Antibody substitutions against a thiamine-binding protein domain

The antibody covers the face and edge of a beta sheet, along with neighboring loops and part of a helix. This surface mixes hydrophobic side chains with charged ones and belongs to a thiamine-binding protein domain-containing protein from Bacillota, of which the sequence here may be one domain. All structures and binding effects described are computed, not measured.

Target sequence: MAVVELTVCPLGTGTTSASSYVAGAQKILSDQDKVKYLLNPMGTVMEGDIDEIFALIRKIQEDVFDKGVGRVYSIIKVDDRRDKQASMEQKLASVKAKL

Starting antibody Fv: VH: QVQLVQSGAEVKKPGSSVKVSCKASGGTSEFVIYGWVRQAPGQGLEWVGSVFDHFDTTNYARKFQGRVTITADKSSNIAYMELTSLRFEDTAVYYCARGDLTLGTGKEPSTFGGMEVWGQGTTVTVSS VL: QSALTQPPSASGSPGQSVTISCTGTYNDDIILDFLSWYQQHAGKVPKLMIFEVSKRPSGVPDRFSGSKSGNTASLTVSGLQAEDEADYYCSSVDANDGVLVFGGGTKLTVL

Residues are numbered sequentially along each chain, without an antibody numbering scheme. Binder residues are marked VH or VL, and all others belong to the target. Each variant is built on and compared with the current lead, which begins as the starting design.

What does VH His54→Tyr do?

The calculation favors it, and it becomes the current lead. In CDR-H2, the histidine lies against target Val3 and hydrogen-bonds to Asp79. Tyrosine keeps both interactions and also rests against Asp79, while VH Glu30 gains a salt bridge to target Arg81. A longer aromatic side chain with a polar tip seems to suit this meeting of hydrophobic and acidic surface.

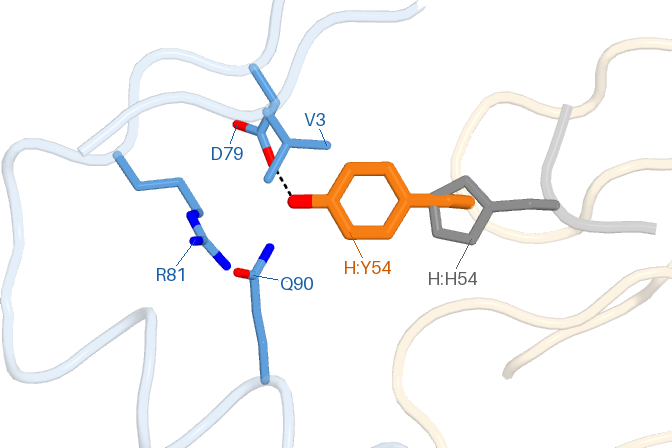
VH His54→Tyr, with the old side chain in gray, the new one in orange, and target Val3, Asp79 and Arg81 in blue. Throughout, dashed lines are the polar contacts of just the one model drawn; the description keeps to bonds found in a majority of the models.

How does VH Tyr54→Lys + VL Phe34→Leu fare?

It is a far poorer predicted binder. Lysine still contacts target Val3 and forms a salt bridge with Asp79, but the bridge from VH Glu30 to Arg81 disappears. In CDR-L1, the phenylalanine covers target Val22, Leu39, Asn40 and Pro41, whereas leucine only grazes Pro41. That lost coverage is a plausible cost, though the two substitutions cannot be judged separately.

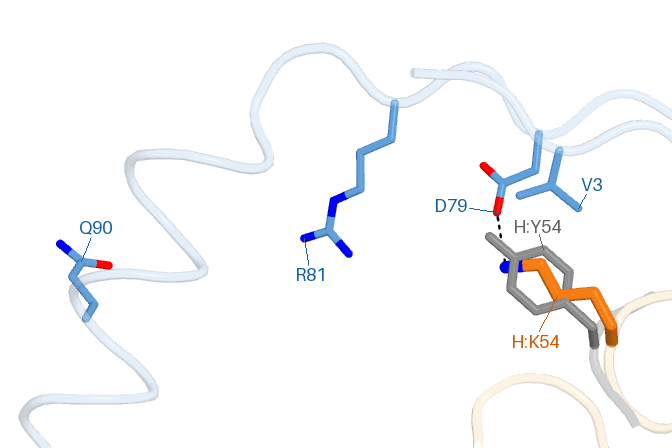
VH Tyr54→Lys beside target Val3, Asp79 and Arg81.

What comes of VH Glu30→Thr + VL Ala95→Thr?

Predicted binding is about the same, so the lead stays. In CDR-H1, losing the glutamate removes both an attraction to target Arg81 and a like-charge approach to Glu47, which may offset each other. In CDR-L3, a backbone hydrogen bond to target Ala18 gives way to faint contact with Thr16, Ser17 and Ala18.

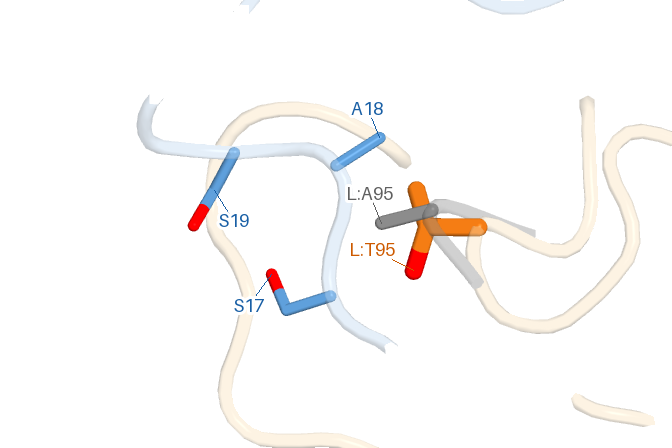
VL Ala95→Thr beside target Ser17, Ala18 and Ser19.

What is the effect of VH Thr28→Arg + VL Ile31→Ser?

The calculation has no real preference. Neither side chain at VH 28 holds a steady contact. In CDR-L1, isoleucine meets target Ser19 and Pro41, while the smaller serine only skims Pro41. VL Phe34 also loses target Val22 and Leu39, and VL Val93 gains Met42, suggesting that this region tolerates some rearrangement.

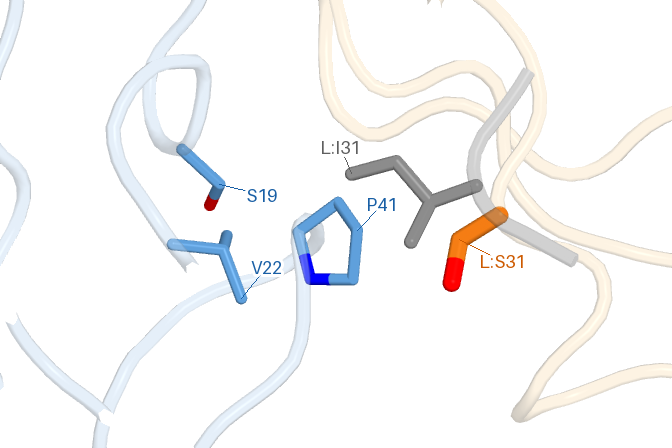
VL Ile31→Ser with target Ser19, Val22 and Pro41.

How does VH Phe52→Trp compare with the current lead?

The modelled interaction gets weaker. This CDR-H2 phenylalanine sits against target Glu5 and Val45. Tryptophan keeps Val45 but leaves Glu5, reaching Leu38, Asn40, Met42 and Gly43 instead. The larger ring probably fits the sheet less well, even though it touches more of the target.

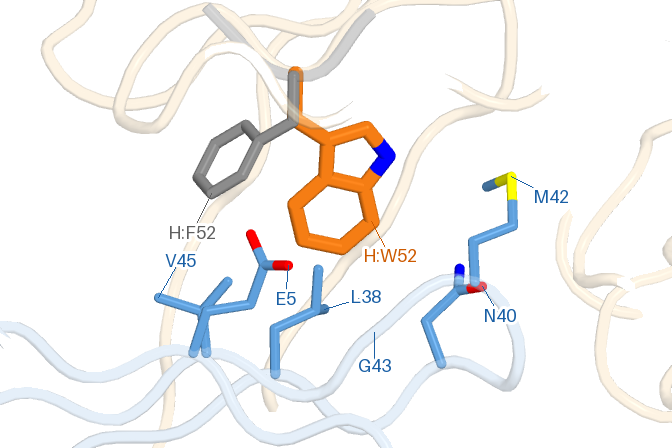
VH Phe52→Trp among target Glu5, Leu38, Asn40, Met42 and Val45.

What happens with VH Ser110→Gly + VL Gly98→Arg?

This variant is a better predicted binder, and both substitutions join VH Tyr54 in the current lead. In CDR-H3, glycine gives up serine's contact with target Leu38 for a light touch on Tyr37 and Leu38. In CDR-L3, where glycine hardly reaches target Pro41 and Met42, arginine lies against Thr7 and Met42. VL Asp28 also gains contact with target Ser17. Arginine's long side chain may help by covering open surface, but neither substitution is tested alone.

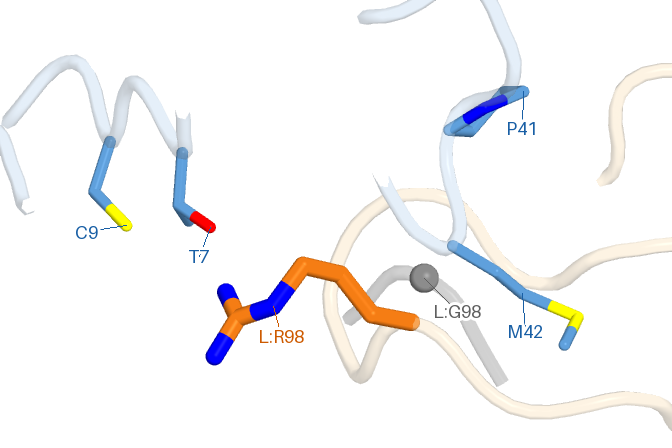
VL Gly98→Arg with target Thr7, Cys9, Pro41 and Met42.

What does VL Leu35→Val do?

It leaves the modelled interaction essentially unchanged and is not carried forward. Neither side chain at this CDR-L1 position contacts the target steadily, which probably explains why shortening it matters little.

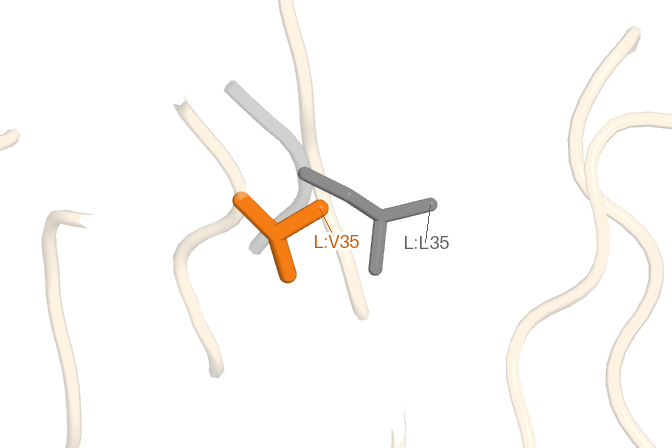
VL Leu35→Val, with no target residue close enough to be drawn.

How does VH Gly104→Leu fare?

Predicted binding holds level. Both residues at this CDR-H3 position make a backbone-to-backbone hydrogen bond with target Tyr37, an interaction that needs no particular side chain. New contacts nearby, from VH Leu103 to target Met46 and from VH Thr105 to Asp33 and Val35, bring no evident benefit.

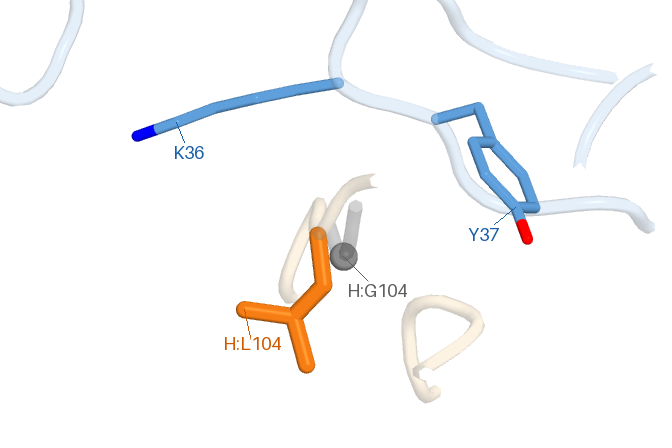
VH Gly104→Leu next to target Lys36 and Tyr37.

What comes of VL Phe34→Tyr?

The calculation rates it about equal to the current lead. The ring stays against target Asn40 and Pro41, and tyrosine adds a hydrogen bond to the backbone of Leu39. That bond may only repay the cost of taking a hydroxyl out of water.

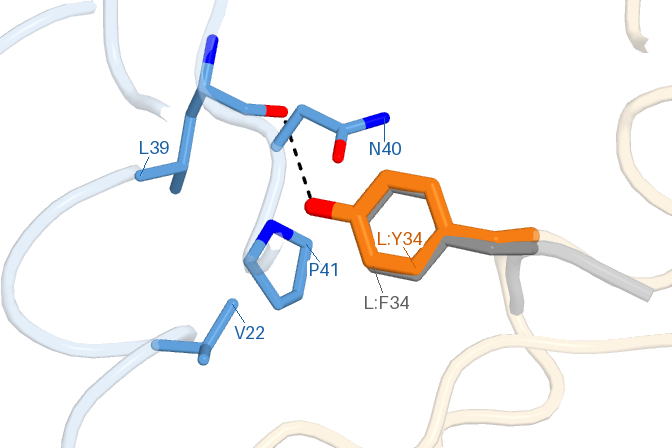
VL Phe34→Tyr with target Val22, Leu39, Asn40 and Pro41.

What is the effect of VH Gly106→Asp?

There is little change in predicted binding. The CDR-H3 glycine's backbone hydrogen bond to target Gln32 is replaced by contact between the aspartate and Ser30 in the helix. Either the original bond contributes little, or new contacts, including VH Phe112 with target Met42, compensate for it.

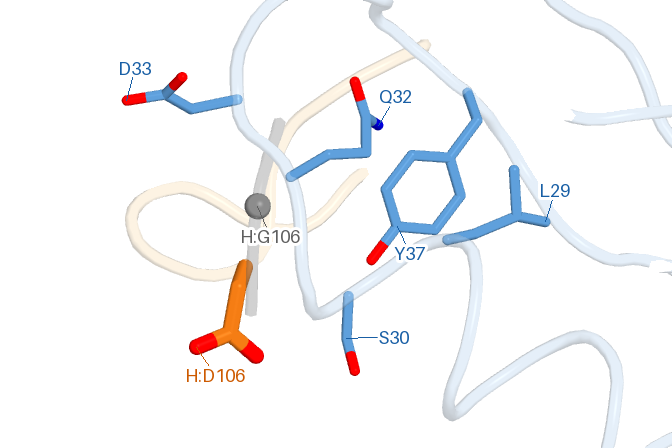
VH Gly106→Asp near target Ser30, Gln32 and Asp33.

What happens with VH Phe55→Arg?

It is disfavored by the calculation. The CDR-H2 phenylalanine spans neighboring target strands, covering Val3, Val4 and Glu5 along with Lys77, Val78 and Asp79. Arginine exchanges this for a salt bridge to Asp79 and a backbone hydrogen bond to Lys77. Despite the charges on this patch, a broad, flat ring appears to be worth more than a charge pair.

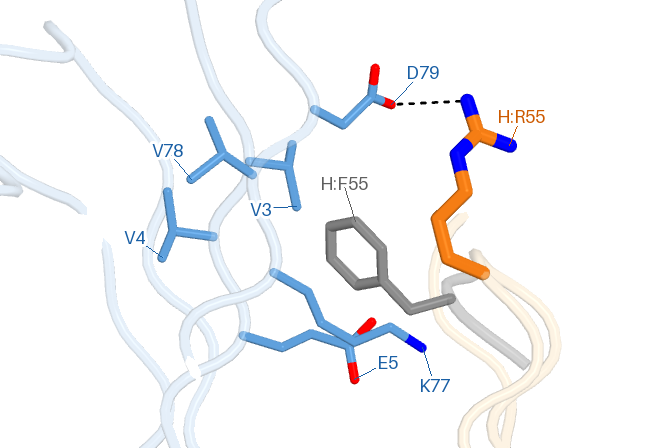
VH Phe55→Arg with target Val3 to Glu5 and Lys77 to Asp79.

How does VH Leu103→Pro + VH Phe112→Leu compare?

The modelled interaction weakens. Both positions are in CDR-H3. At VH 103, proline retains target Lys36 and Tyr37 but loses the hydrophobic Leu38 and Val45. At VH 112, leucine settles against target Asn40, where phenylalanine only brushes Leu38 and Asn40. Proline's shorter reach and constrained backbone are a likely cause, although the pairing leaves that uncertain.

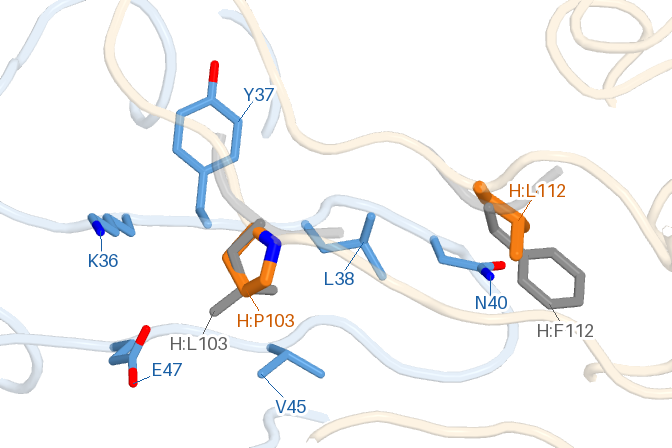
VH Leu103→Pro + VH Phe112→Leu with target Lys36, Tyr37, Leu38, Asn40 and Val45.

What does VH Pro109→Thr do?

It gives a comparable predicted binder, and the lead is retained. Threonine in CDR-H3 makes fuller contact with target Tyr37 than proline does, and VH Lys107 gains a salt bridge to target Asp31. The contacts do not explain the lack of gain.

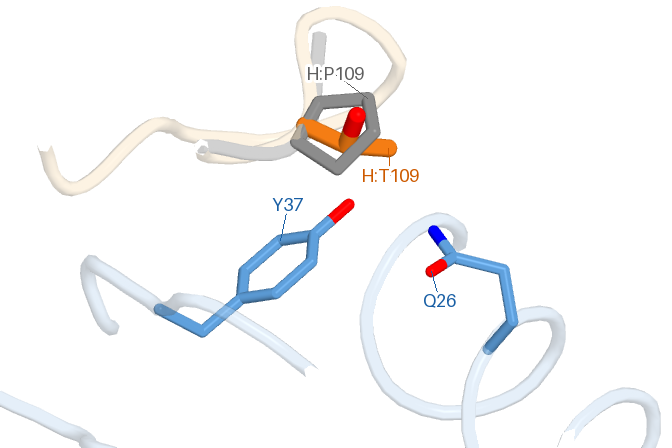
VH Pro109→Thr beside target Gln26 and Tyr37.

What comes of VL Asp29→Asn?

The calculation is indifferent. Both side chains at this CDR-L1 position only graze target Ala18, so the negative charge seems unimportant here.

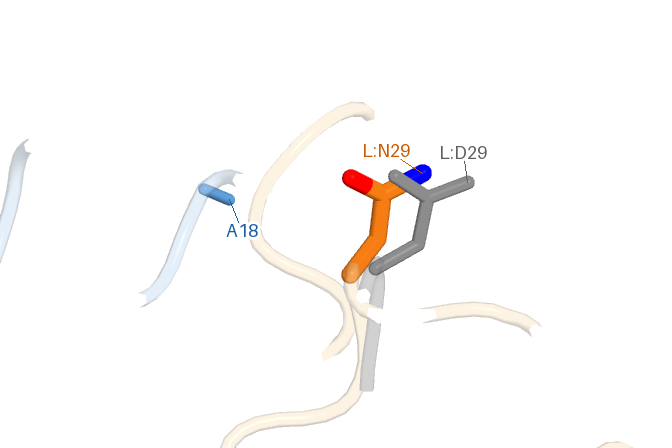
VL Asp29→Asn near target Ala18.

How does VL Ala95→Val fare?

Modelled binding stays about where it is. Alanine lightly touches target Ala18 and Pro41, while valine sits more fully against Ala18, and VL Ile31 gains target Val22. Together with the earlier threonine variant, this suggests a position that accepts several small side chains.

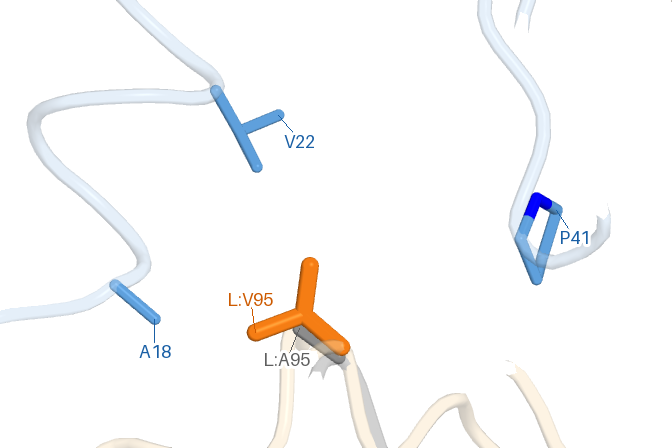
VL Ala95→Val with target Ala18, Val22 and Pro41.

What is the effect of VH Phe31→Val + VL Val99→Ile?

The result is a poorer predicted binder. The CDR-H1 phenylalanine rests on target Val3, whereas the shorter valine makes no steady contact. At VL 99 in CDR-L3, either residue scarcely reaches target Met42. The missing ring is therefore the likelier cause, though it is not isolated.

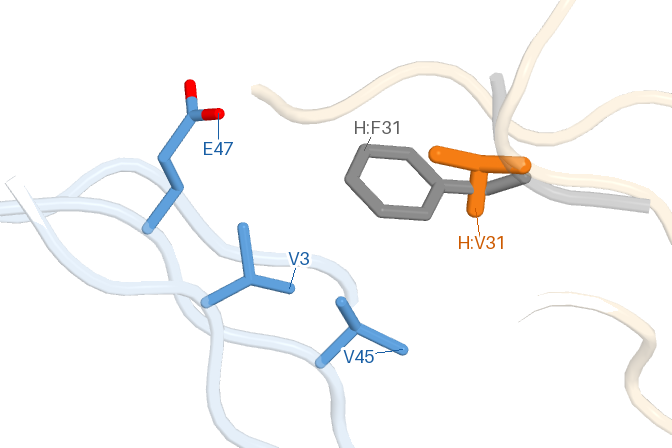
VH Phe31→Val with target Val3, Val45 and Glu47.

What happens with VH Leu103→Gln + VH Lys107→Trp?

The calculation strongly disfavors it. Glutamine keeps none of leucine's contacts with target Lys36, Tyr37, Leu38 and Val45, and neither residue at VH 107 engages the target steadily. The antibody shifts position, losing the backbone bond from VH Gly104 to target Tyr37, as well as contacts from VL Phe34 to Asn40 and VL Leu100 to Met42. As with proline, this suggests that VH Leu103 is a hydrophobic anchor, but the bulky tryptophan may contribute.

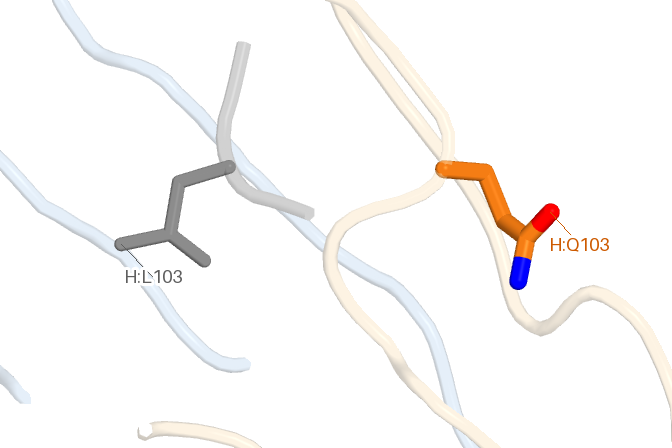
VH Leu103→Gln, with the old binder laid onto the new pose and no target residue close enough to be drawn.

The best design overall carries VH His54→Tyr + VH Ser110→Gly + VL Gly98→Arg. It is a far better predicted binder than the starting design, and its interface is modelled with confidence.

Final sequence: VH: QVQLVQSGAEVKKPGSSVKVSCKASGGTSEFVIYGWVRQAPGQGLEWVGSVFDYFDTTNYARKFQGRVTITADKSSNIAYMELTSLRFEDTAVYYCARGDLTLGTGKEPGTFGGMEVWGQGTTVTVSS VL: QSALTQPPSASGSPGQSVTISCTGTYNDDIILDFLSWYQQHAGKVPKLMIFEVSKRPSGVPDRFSGSKSGNTASLTVSGLQAEDEADYYCSSVDANDRVLVFGGGTKLTVL

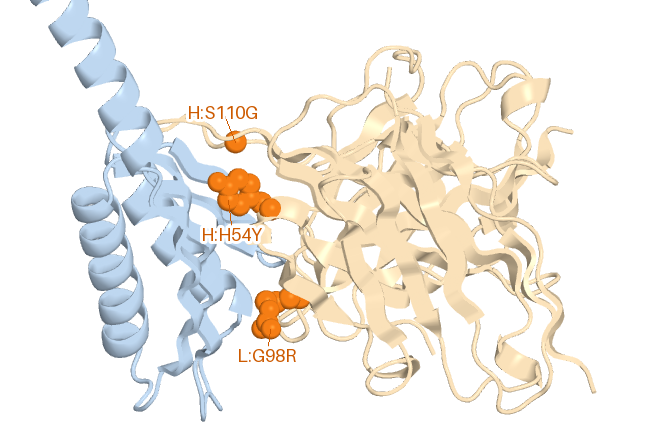
The whole final complex, with the target in pale blue, the binder in pale orange and side chains that differ from the start as orange spheres.

What does this target want from a binder?

The predictions favor aromatic rings across the sheet: VH Phe31 on target Val3, VH Phe52 on Glu5 and Val45, VH Tyr54 on Val3 and Asp79, and VH Phe55 spanning the strands. Along the sheet's edge, they favor a hydrophobic VH Leu103 reaching target Leu38 and Val45, next to a backbone hydrogen bond from VH 104 to Tyr37. Around target Pro41 and Met42, the preferred arrangement has phenylalanine or tyrosine at VL 34 and arginine at VL 98, the latter supported only together with VH Gly110.

They argue against enlarging VH Phe52 to tryptophan or trading the VH Phe55 ring for arginine. Paired substitutions also caution against lysine at VH 54, proline or glutamine at VH 103, and smaller aliphatic residues at VH 31 or VL 34. Extra hydrogen bonds and small contacts around the rim generally leave predicted binding unchanged.